# A nanobody against a VapB-type antitoxin from Thermoprotei

Target sequence: MEPIKIKLSTGREVEINDDTVKILNKYVRTQMTLEELAKELGLNGWEEAYDLIKQVPAWIMWYPETIYKRS

Starting nanobody, numbered sequentially along the chain: QVQLVESGGGLVQAGDSLRLSCAASGRDKSRRNMGWFRQALGKEREFVAVIGAIVVESYYTDSVKGRFTISRDNAKNTVYLQMNSLKPEDTAVYYCARGRTYYLDYYDSEDYYDYWGQGTQVTVSS

A model of the two together, with the target as the first chain:
Amino acid sequence: MEPIKIKLSTGREVEINDDTVKILNKYVRTQMTLEELAKELGLNGWEEAYDLIKQVPAWIMWYPETIYKRS
Amino acid sequence: QVQLVESGGGLVQAGDSLRLSCAASGRDKSRRNMGWFRQALGKEREFVAVIGAIVVESYYTDSVKGRFTISRDNAKNTVYLQMNSLKPEDTAVYYCARGRTYYLDYYDSEDYYDYWGQGTQVTVSS
């Protein structure tokens, strides 16, 4: 199955792959800022990171084992 | 620890196509931005192409735009360089390289990359 891709308002596309999911999950579970999230994903600034997380479904943001069990 | 092994080089005639492969292996399973560089005899190694691991963008040096396409097969941990309409000027050793970060700034600098393959020779005769 091909990974889904999310198009940002800047025109850049983000592939939702295992590494993307890991970084997104880290964001929701830690005190990582939007600027730090952007850096870890290779995005340009907090604005692109914000745009991305608005489009990512919550079940992807929280998908790994921590949704239903202690991490 | 990541190891990069290029393959697919060879001797071809001008106008031919080749596809290079770069297989990544090792304990670090993270995907990273991946690039191709080349070094012709007597010249400095130069940037050819890069593909993003998370941000889906590819960039090329001007001399190969429209002829070369970089792509990735995540299931095989392999990056490809499809080289069409080859010219004698494309003759070089081609190196695969792995980016330090997911940022695509400075992708044409060798310092951006932390792992390199040993290279594969591409020779294009006229």
């Amino acid at each position: 199955m091909e990974p889904i891709k999310i198009k940002l308002s800047t025109g850049r596309e983000v592939e939702i792959n295992d590494d993307t999911v890991k970084i997104l999950n880290k964001y929701v579970r830690t005190q990582m800022t939007l600027e730090e999230l952007a850096k870890e994903l290779g995005l340009n600034g907090w604005e692109e990171a914000y745009d991305l997380i608005k489009q990512v479904p919550a079940w992807i943001m929280w998908y790994p084992e921590t949704i239903y069990k202690r991490s | 620890q990541v190891q990069l092994v290029e393959s697919g080089g060879g001797l071809v005639q001008a106008g031919d196509s080749l596809r290079l492969s770069c297989a990544a292996s090792g304990r670090d399973k993270s995907r990273r931005n991946m690039g191709w560089f080349r070094q012709a005899l007597g010249k400095e190694r130069e940037f050819v192409a890069v593909i993003g691991a998370i941000v889906v963008e590819s960039y090329y040096t001007d001399s190969v735009k429209g002829r070369f396409t970089i792509s990735r097969d995540n299931a095989k941990n392999t990056v490809y360089l499809q080289m069409n309409s080859l010219k004698p000027e494309d003759t070089a050793v081609y190196y695969c390289a792995r980016g330090r970060t997911y940022y695509l700034d400075y992708y044409d600098s060798e310092d951006y990359y932390d792992y390199w393959g040993q290279g594969t020779q591409v020779t294009v005769s006229s």

Every structure and binding effect here comes from prediction rather than measurement.

## CDR2 and CDR3 at the target's strand and helices

Our first design is p.Val56Ile/p.Tyr103Glu. The nanobody's Val56, in CDR2, makes a backbone hydrogen bond with the target's Glu13 and packs against Glu13 and Glu15. Its Tyr103, in CDR3, rests on the target's Lys39. Predicted affinity increases, and we keep both edits. Ile56 preserves the old contacts and also reaches the target's Lys5, Glu103 stays against Lys39, and the nanobody's Tyr102 picks up the target's Leu41. Extra packing and an acid beside a lysine could each help, but we cannot divide the credit.

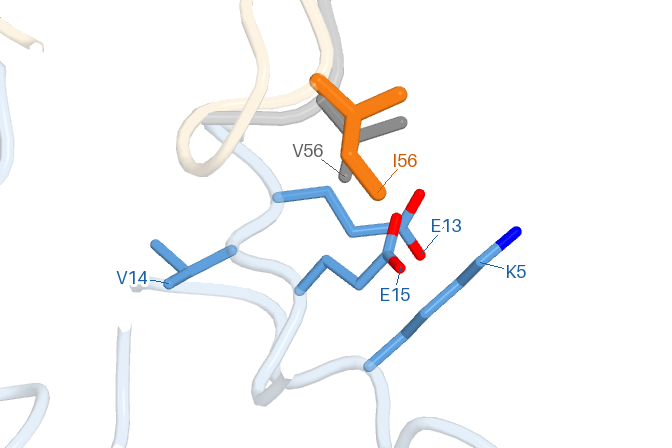
Here is p.Val56Ile beside the target's Lys5, Glu13 and Glu15, with the old side chain gray, the new one orange and target residues blue. Only one of the repeated predictions is pictured each time, with dashes for its possible hydrogen bonds; a bond that most other predictions lack is treated as absent in the text.

Next, p.Ile56Arg replaces the isoleucine lying across the target's Lys5, Glu13 and Glu15. This is predicted to impair binding. The arginine keeps the backbone bond and forms salt bridges with the glutamates, but it brings positive charge close to Lys5. That repulsion, with the cost of immobilizing a flexible side chain, may outweigh the bridges.

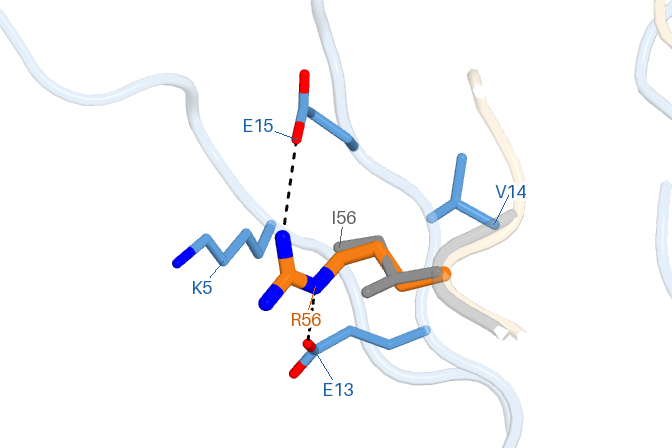
The p.Ile56Arg edit is shown with the target's Lys5, Glu13 and Glu15.

## Around the target's Asp19 and Leu41

Now take p.Arg31Tyr/p.Tyr102Asp. In CDR1, Arg31 forms a salt bridge with the target's Glu15, packs on Asn17 and has a hydrogen bond to Asp19 involving the backbone. Tyr102 hydrogen-bonds to Asp19 and lies against it, Ile23 and Leu41. The result is a large predicted loss, with no reliable placement of the nanobody. Removing a charge pair and putting an acid near Asp19 are both plausible causes.

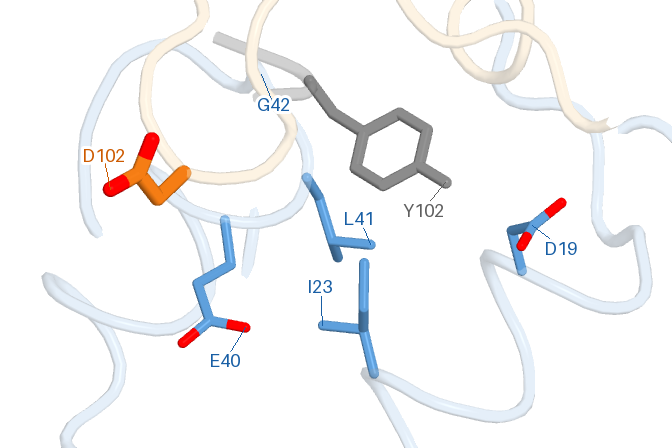
The p.Tyr102Asp edit is overlaid on the earlier pose, near the target's Asp19, Ile23 and Leu41.

In p.Ser30Thr/p.Ile54Thr, we change a CDR1 serine that only grazes the target's Asp19, and a CDR2 isoleucine that packs on Thr20 and Leu41 while bonding backbone to backbone with Glu15. The pair is expected to hurt badly, and the binding geometry becomes uncertain. I suspect the smaller, more polar side chain at 54, though the edits are not separated.

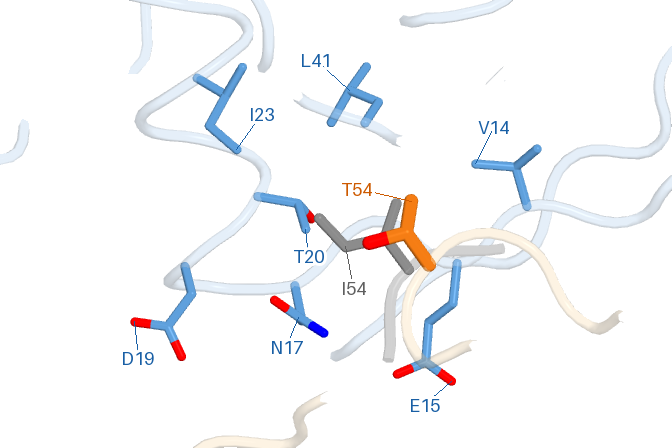
This view shows p.Ile54Thr with the target's Glu15, Thr20 and Leu41.

What about p.Val55Arg? This CDR2 valine sits against Gly42, in a target loop. Predicted affinity decreases sharply, leaving no trustworthy pose to inspect. Arginine may be too bulky here, or may be repelled by the target's nearby Arg12.

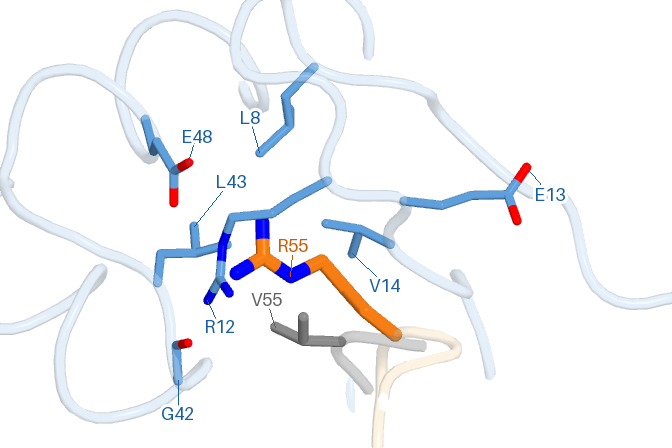
The p.Val55Arg edit is placed on the earlier pose, among the target's Arg12, Val14 and Gly42.

The design p.Ser30Gly/p.Tyr102Asp removes the serine side chain at the fringe of the target's Asp19 and the ring covering Asp19, Ile23 and Leu41. It is predicted to impair binding severely, with no convincing complex. Asp102 has now accompanied a large loss with different partner edits, which suggests, without proving, that an acid suits this partly hydrophobic, partly acidic patch poorly.

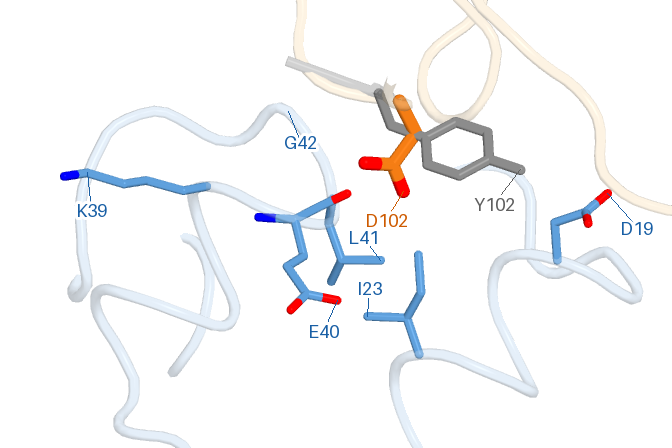
Here p.Tyr102Asp is superimposed on the earlier pose, beside the target's Asp19, Ile23, Glu40 and Leu41.

## CDR1 and CDR2 along the target's strand

With p.Ser30Gly/p.Ile56Val, we trim the serine near the target's Asp19 and shorten the isoleucine spanning Lys5, Glu13 and Glu15. We get a predicted loss. Gly30 still brushes Asp19, and Val56 keeps the glutamates but no longer reaches Lys5. That fits a preference for isoleucine's extra carbon, although glycine could also be loosening CDR1.

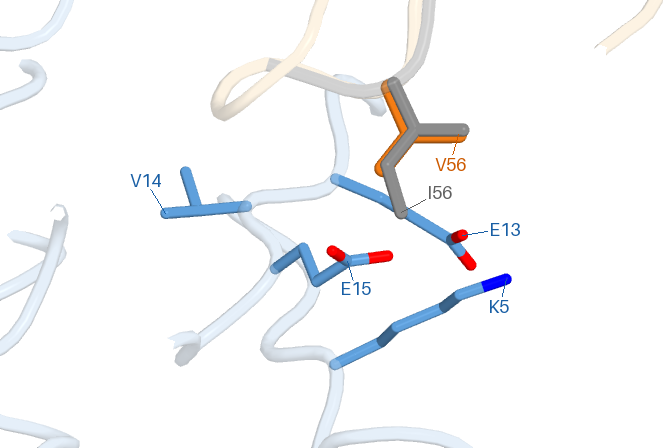
The p.Ile56Val edit appears against the target's Lys5, Glu13 and Glu15.

Then comes p.Ile54Asn/p.Glu57Leu. Ile54 packs on the target's Thr20 and Leu41, and Glu57, also in CDR2, lies against Arg12 and forms a salt bridge with it. Predicted affinity falls steeply, and no dependable pose emerges. Hydrophobic packing and a charge pair are given up together, so either could be responsible.

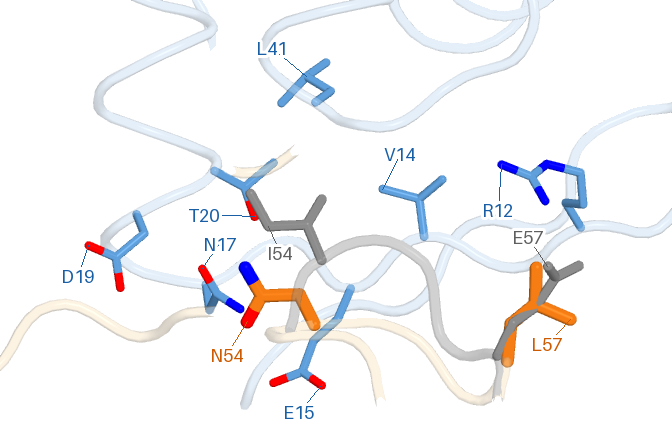
The p.Ile54Asn/p.Glu57Leu edits are laid onto the earlier pose, with the target's Arg12, Glu15, Thr20 and Leu41.

Now consider p.Ile54Asn alone, at the same contact with the target's Thr20 and Leu41. It too is expected to hurt greatly, and the docking is again uncertain. So this edit suffices, and the previous design tells us little about Glu57. Asparagine could in principle keep the backbone bond to Glu15, so the likelier problem is a polar amide where nonpolar packing is needed.

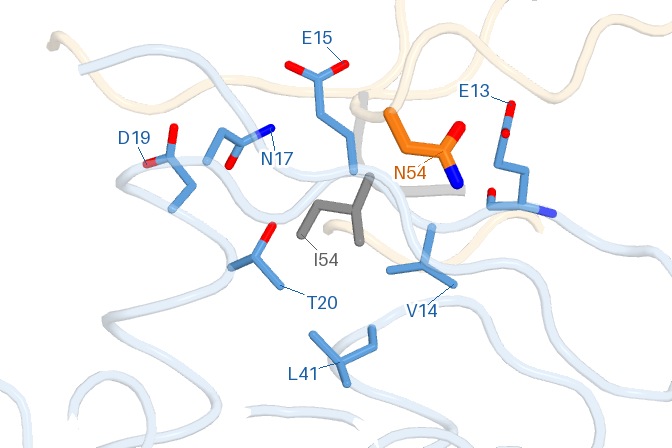
The p.Ile54Asn edit is set on the earlier pose, near the target's Glu15, Thr20 and Leu41.

In p.Arg31Gly, we remove the side chain that pairs with the target's Glu15 and leans on Asn17. The edit is predicted to impair binding. Gly31 retains only a faint touch on Asp19. Positive charge probably earns its place in this acidic neighborhood, though added flexibility may also count.

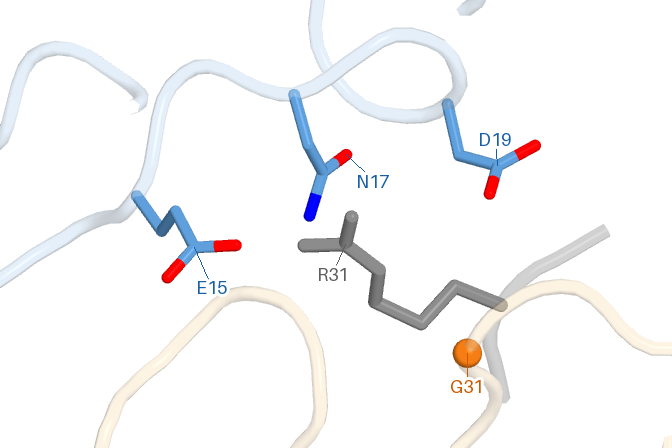
This close-up shows p.Arg31Gly with the target's Glu15, Asn17 and Asp19.

The design p.Arg31Leu/p.Tyr102Asn changes that same arginine at the target's Glu15, along with the tyrosine over Asp19, Ile23 and Leu41. Here the predicted loss is large. Leu31 finds no lasting contact, Asn102 trades the ring's contacts for a hydrogen bond to the backbone of the target's Glu40, and the nanobody's Val55 leaves Gly42. The new bond is apparently poor compensation.

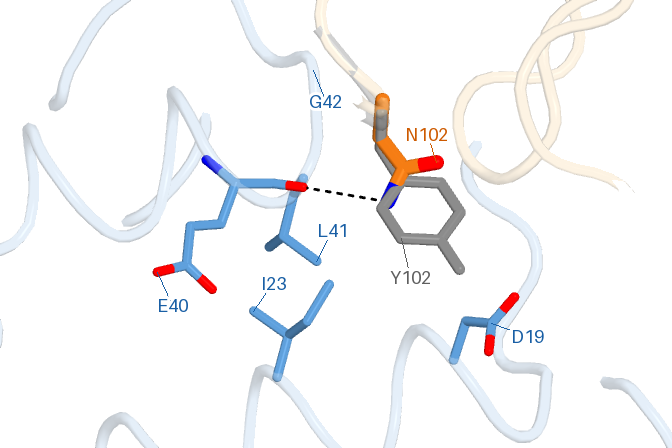
The p.Tyr102Asn edit is shown among the target's Asp19, Ile23, Glu40 and Leu41.

## CDR3 and the neighboring loops

Our next edit, p.Gly99Ala, changes a CDR3 residue that has no persistent contact with the target. It is expected to help, and it joins Ile56 and Glu103 in the best design so far. Alanine makes no steady contact either, so the contacts offer no explanation. Perhaps its more restricted backbone steadies the loop.

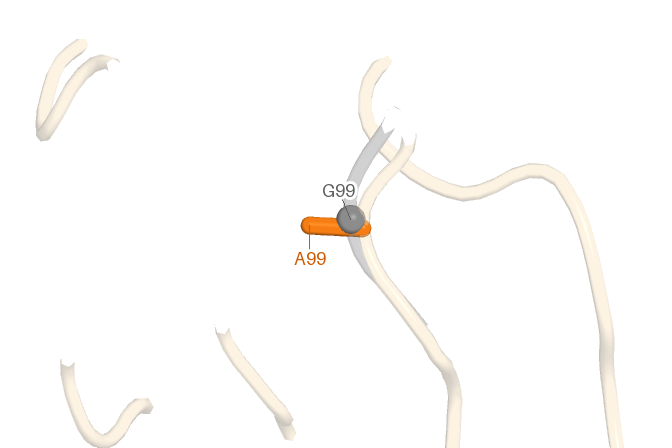
The p.Gly99Ala edit is shown with no target residue close enough to draw.

On that background, p.Ile54Gln/p.Tyr102Ala alters the isoleucine on the target's Thr20 and Leu41 and the tyrosine on Asp19, Ile23 and Leu41. Predicted affinity decreases dramatically, and the nanobody cannot be placed with confidence. Both edits take nonpolar surface away from Leu41, a likely cause, though we cannot apportion the damage.

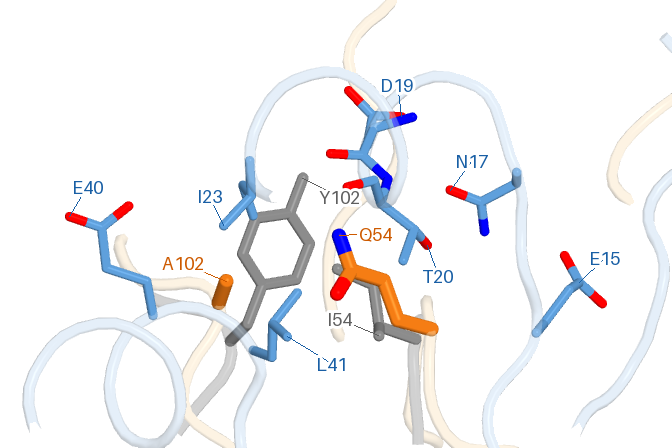
The p.Ile54Gln/p.Tyr102Ala edits are overlaid on the earlier pose, beside the target's Thr20, Ile23 and Leu41.

We return to the arginine at the target's Glu15, Asn17 and Asp19 with p.Arg31Leu alone. This gives a predicted loss. Leu31 merely skims Asp19, and a new contact between the nanobody's Ile54 and Asp19 does not make up for it. Neither glycine nor leucine matches arginine, pointing to its charge and reach. The loss was greater when Asn102 came along, suggesting that Tyr102 matters too, although that design also lacked Ala99.

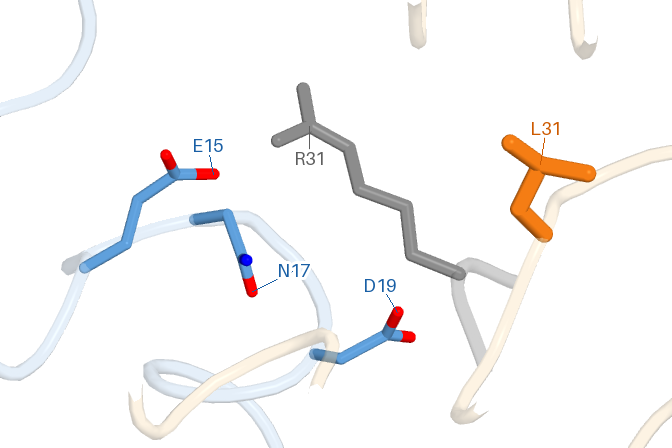
Here is p.Arg31Leu next to the target's Glu15, Asn17 and Asp19.

Take p.Glu103Ile. In the best design so far, Glu103 packs against the target's Lys39 and forms a salt bridge with it. The change is expected to hurt. Isoleucine makes only glancing contact with Lys39 and Gly42, so this site seems to prefer a side chain that can reach the lysine and answer its charge.

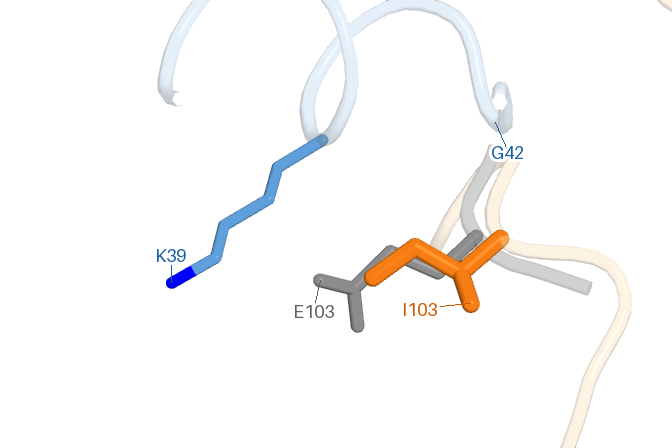
The p.Glu103Ile edit is shown with the target's Lys39 and Gly42.

One position along CDR3, p.Leu104Asn replaces a leucine that hardly meets the target's Arg12 and Gly42. It is predicted to improve binding greatly, and we keep it. Asn104 packs against Gly42 and hydrogen-bonds to the target's Asn44. CDR2 adjusts as well: Val55 shifts from Gly42 to Arg12, while Ile56 loses its packing on Glu13 and Glu57 its packing on Arg12. A compact amide probably suits this polar loop better than an underused hydrophobic group.

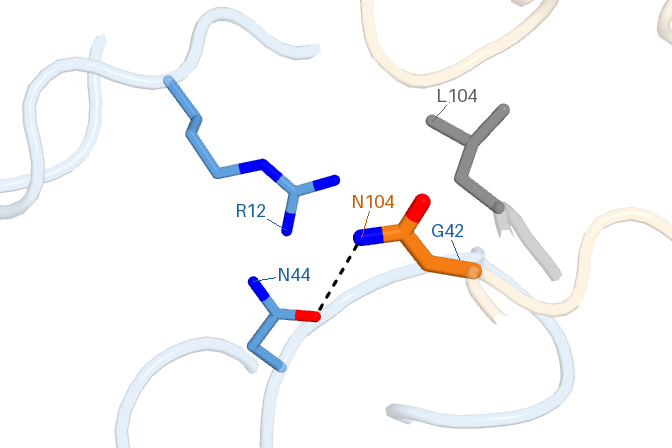
This view shows p.Leu104Asn with the target's Arg12, Gly42 and Asn44.

## The whole interface

The best design overall is p.Val56Ile/p.Gly99Ala/p.Tyr103Glu/p.Leu104Asn, with a confidently modelled interface and a large predicted gain over the start.

Final sequence: QVQLVESGGGLVQAGDSLRLSCAASGRDKSRRNMGWFRQALGKEREFVAVIGAIVIESYYTDSVKGRFTISRDNAKNTVYLQMNSLKPEDTAVYYCARARTYENDYYDSEDYYDYWGQGTQVTVSS

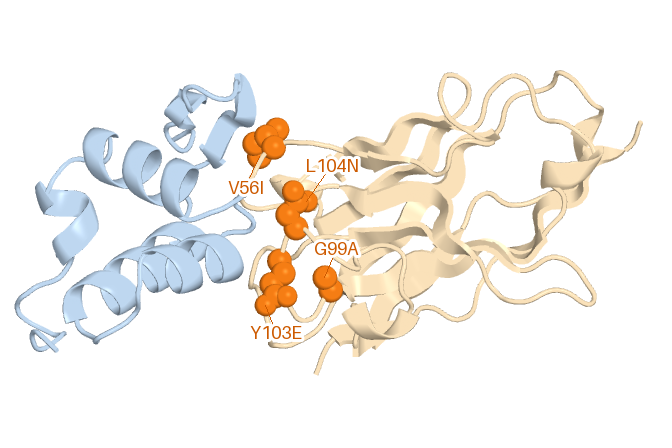
The final complex has the target in pale blue, the nanobody in pale orange and the side chains that differ from the start as orange spheres.

So what does this target want? The predictions favor a CDR2 that grips the target's strand, with backbone bonds from binder positions 54 and 56 to Glu15 and Glu13, and a hydrogen bond from Ala53 to the backbone of the target's Asn17. They favor nonpolar side chains there: Ile54 on the target's Thr20 and Leu41, a compact Val55, and Ile56 across the strand. Tyr102 adds a ring against the target's Ile23, though it was never changed alone.

Around this core, the predictions favor matched polar partners: the binder's Arg31 for Glu15, Glu103 for Lys39, and Asn104 for Gly42 and Asn44. The binder's Glu57 keeps its salt bridge to Arg12, but its worth is untested in isolation. Alanine is preferred to glycine at 99, apparently indirectly.

They argue against polar replacements at 54, arginine at 55 or 56, loss of the charge at 31, isoleucine at 103, and probably small or acidic residues at 102.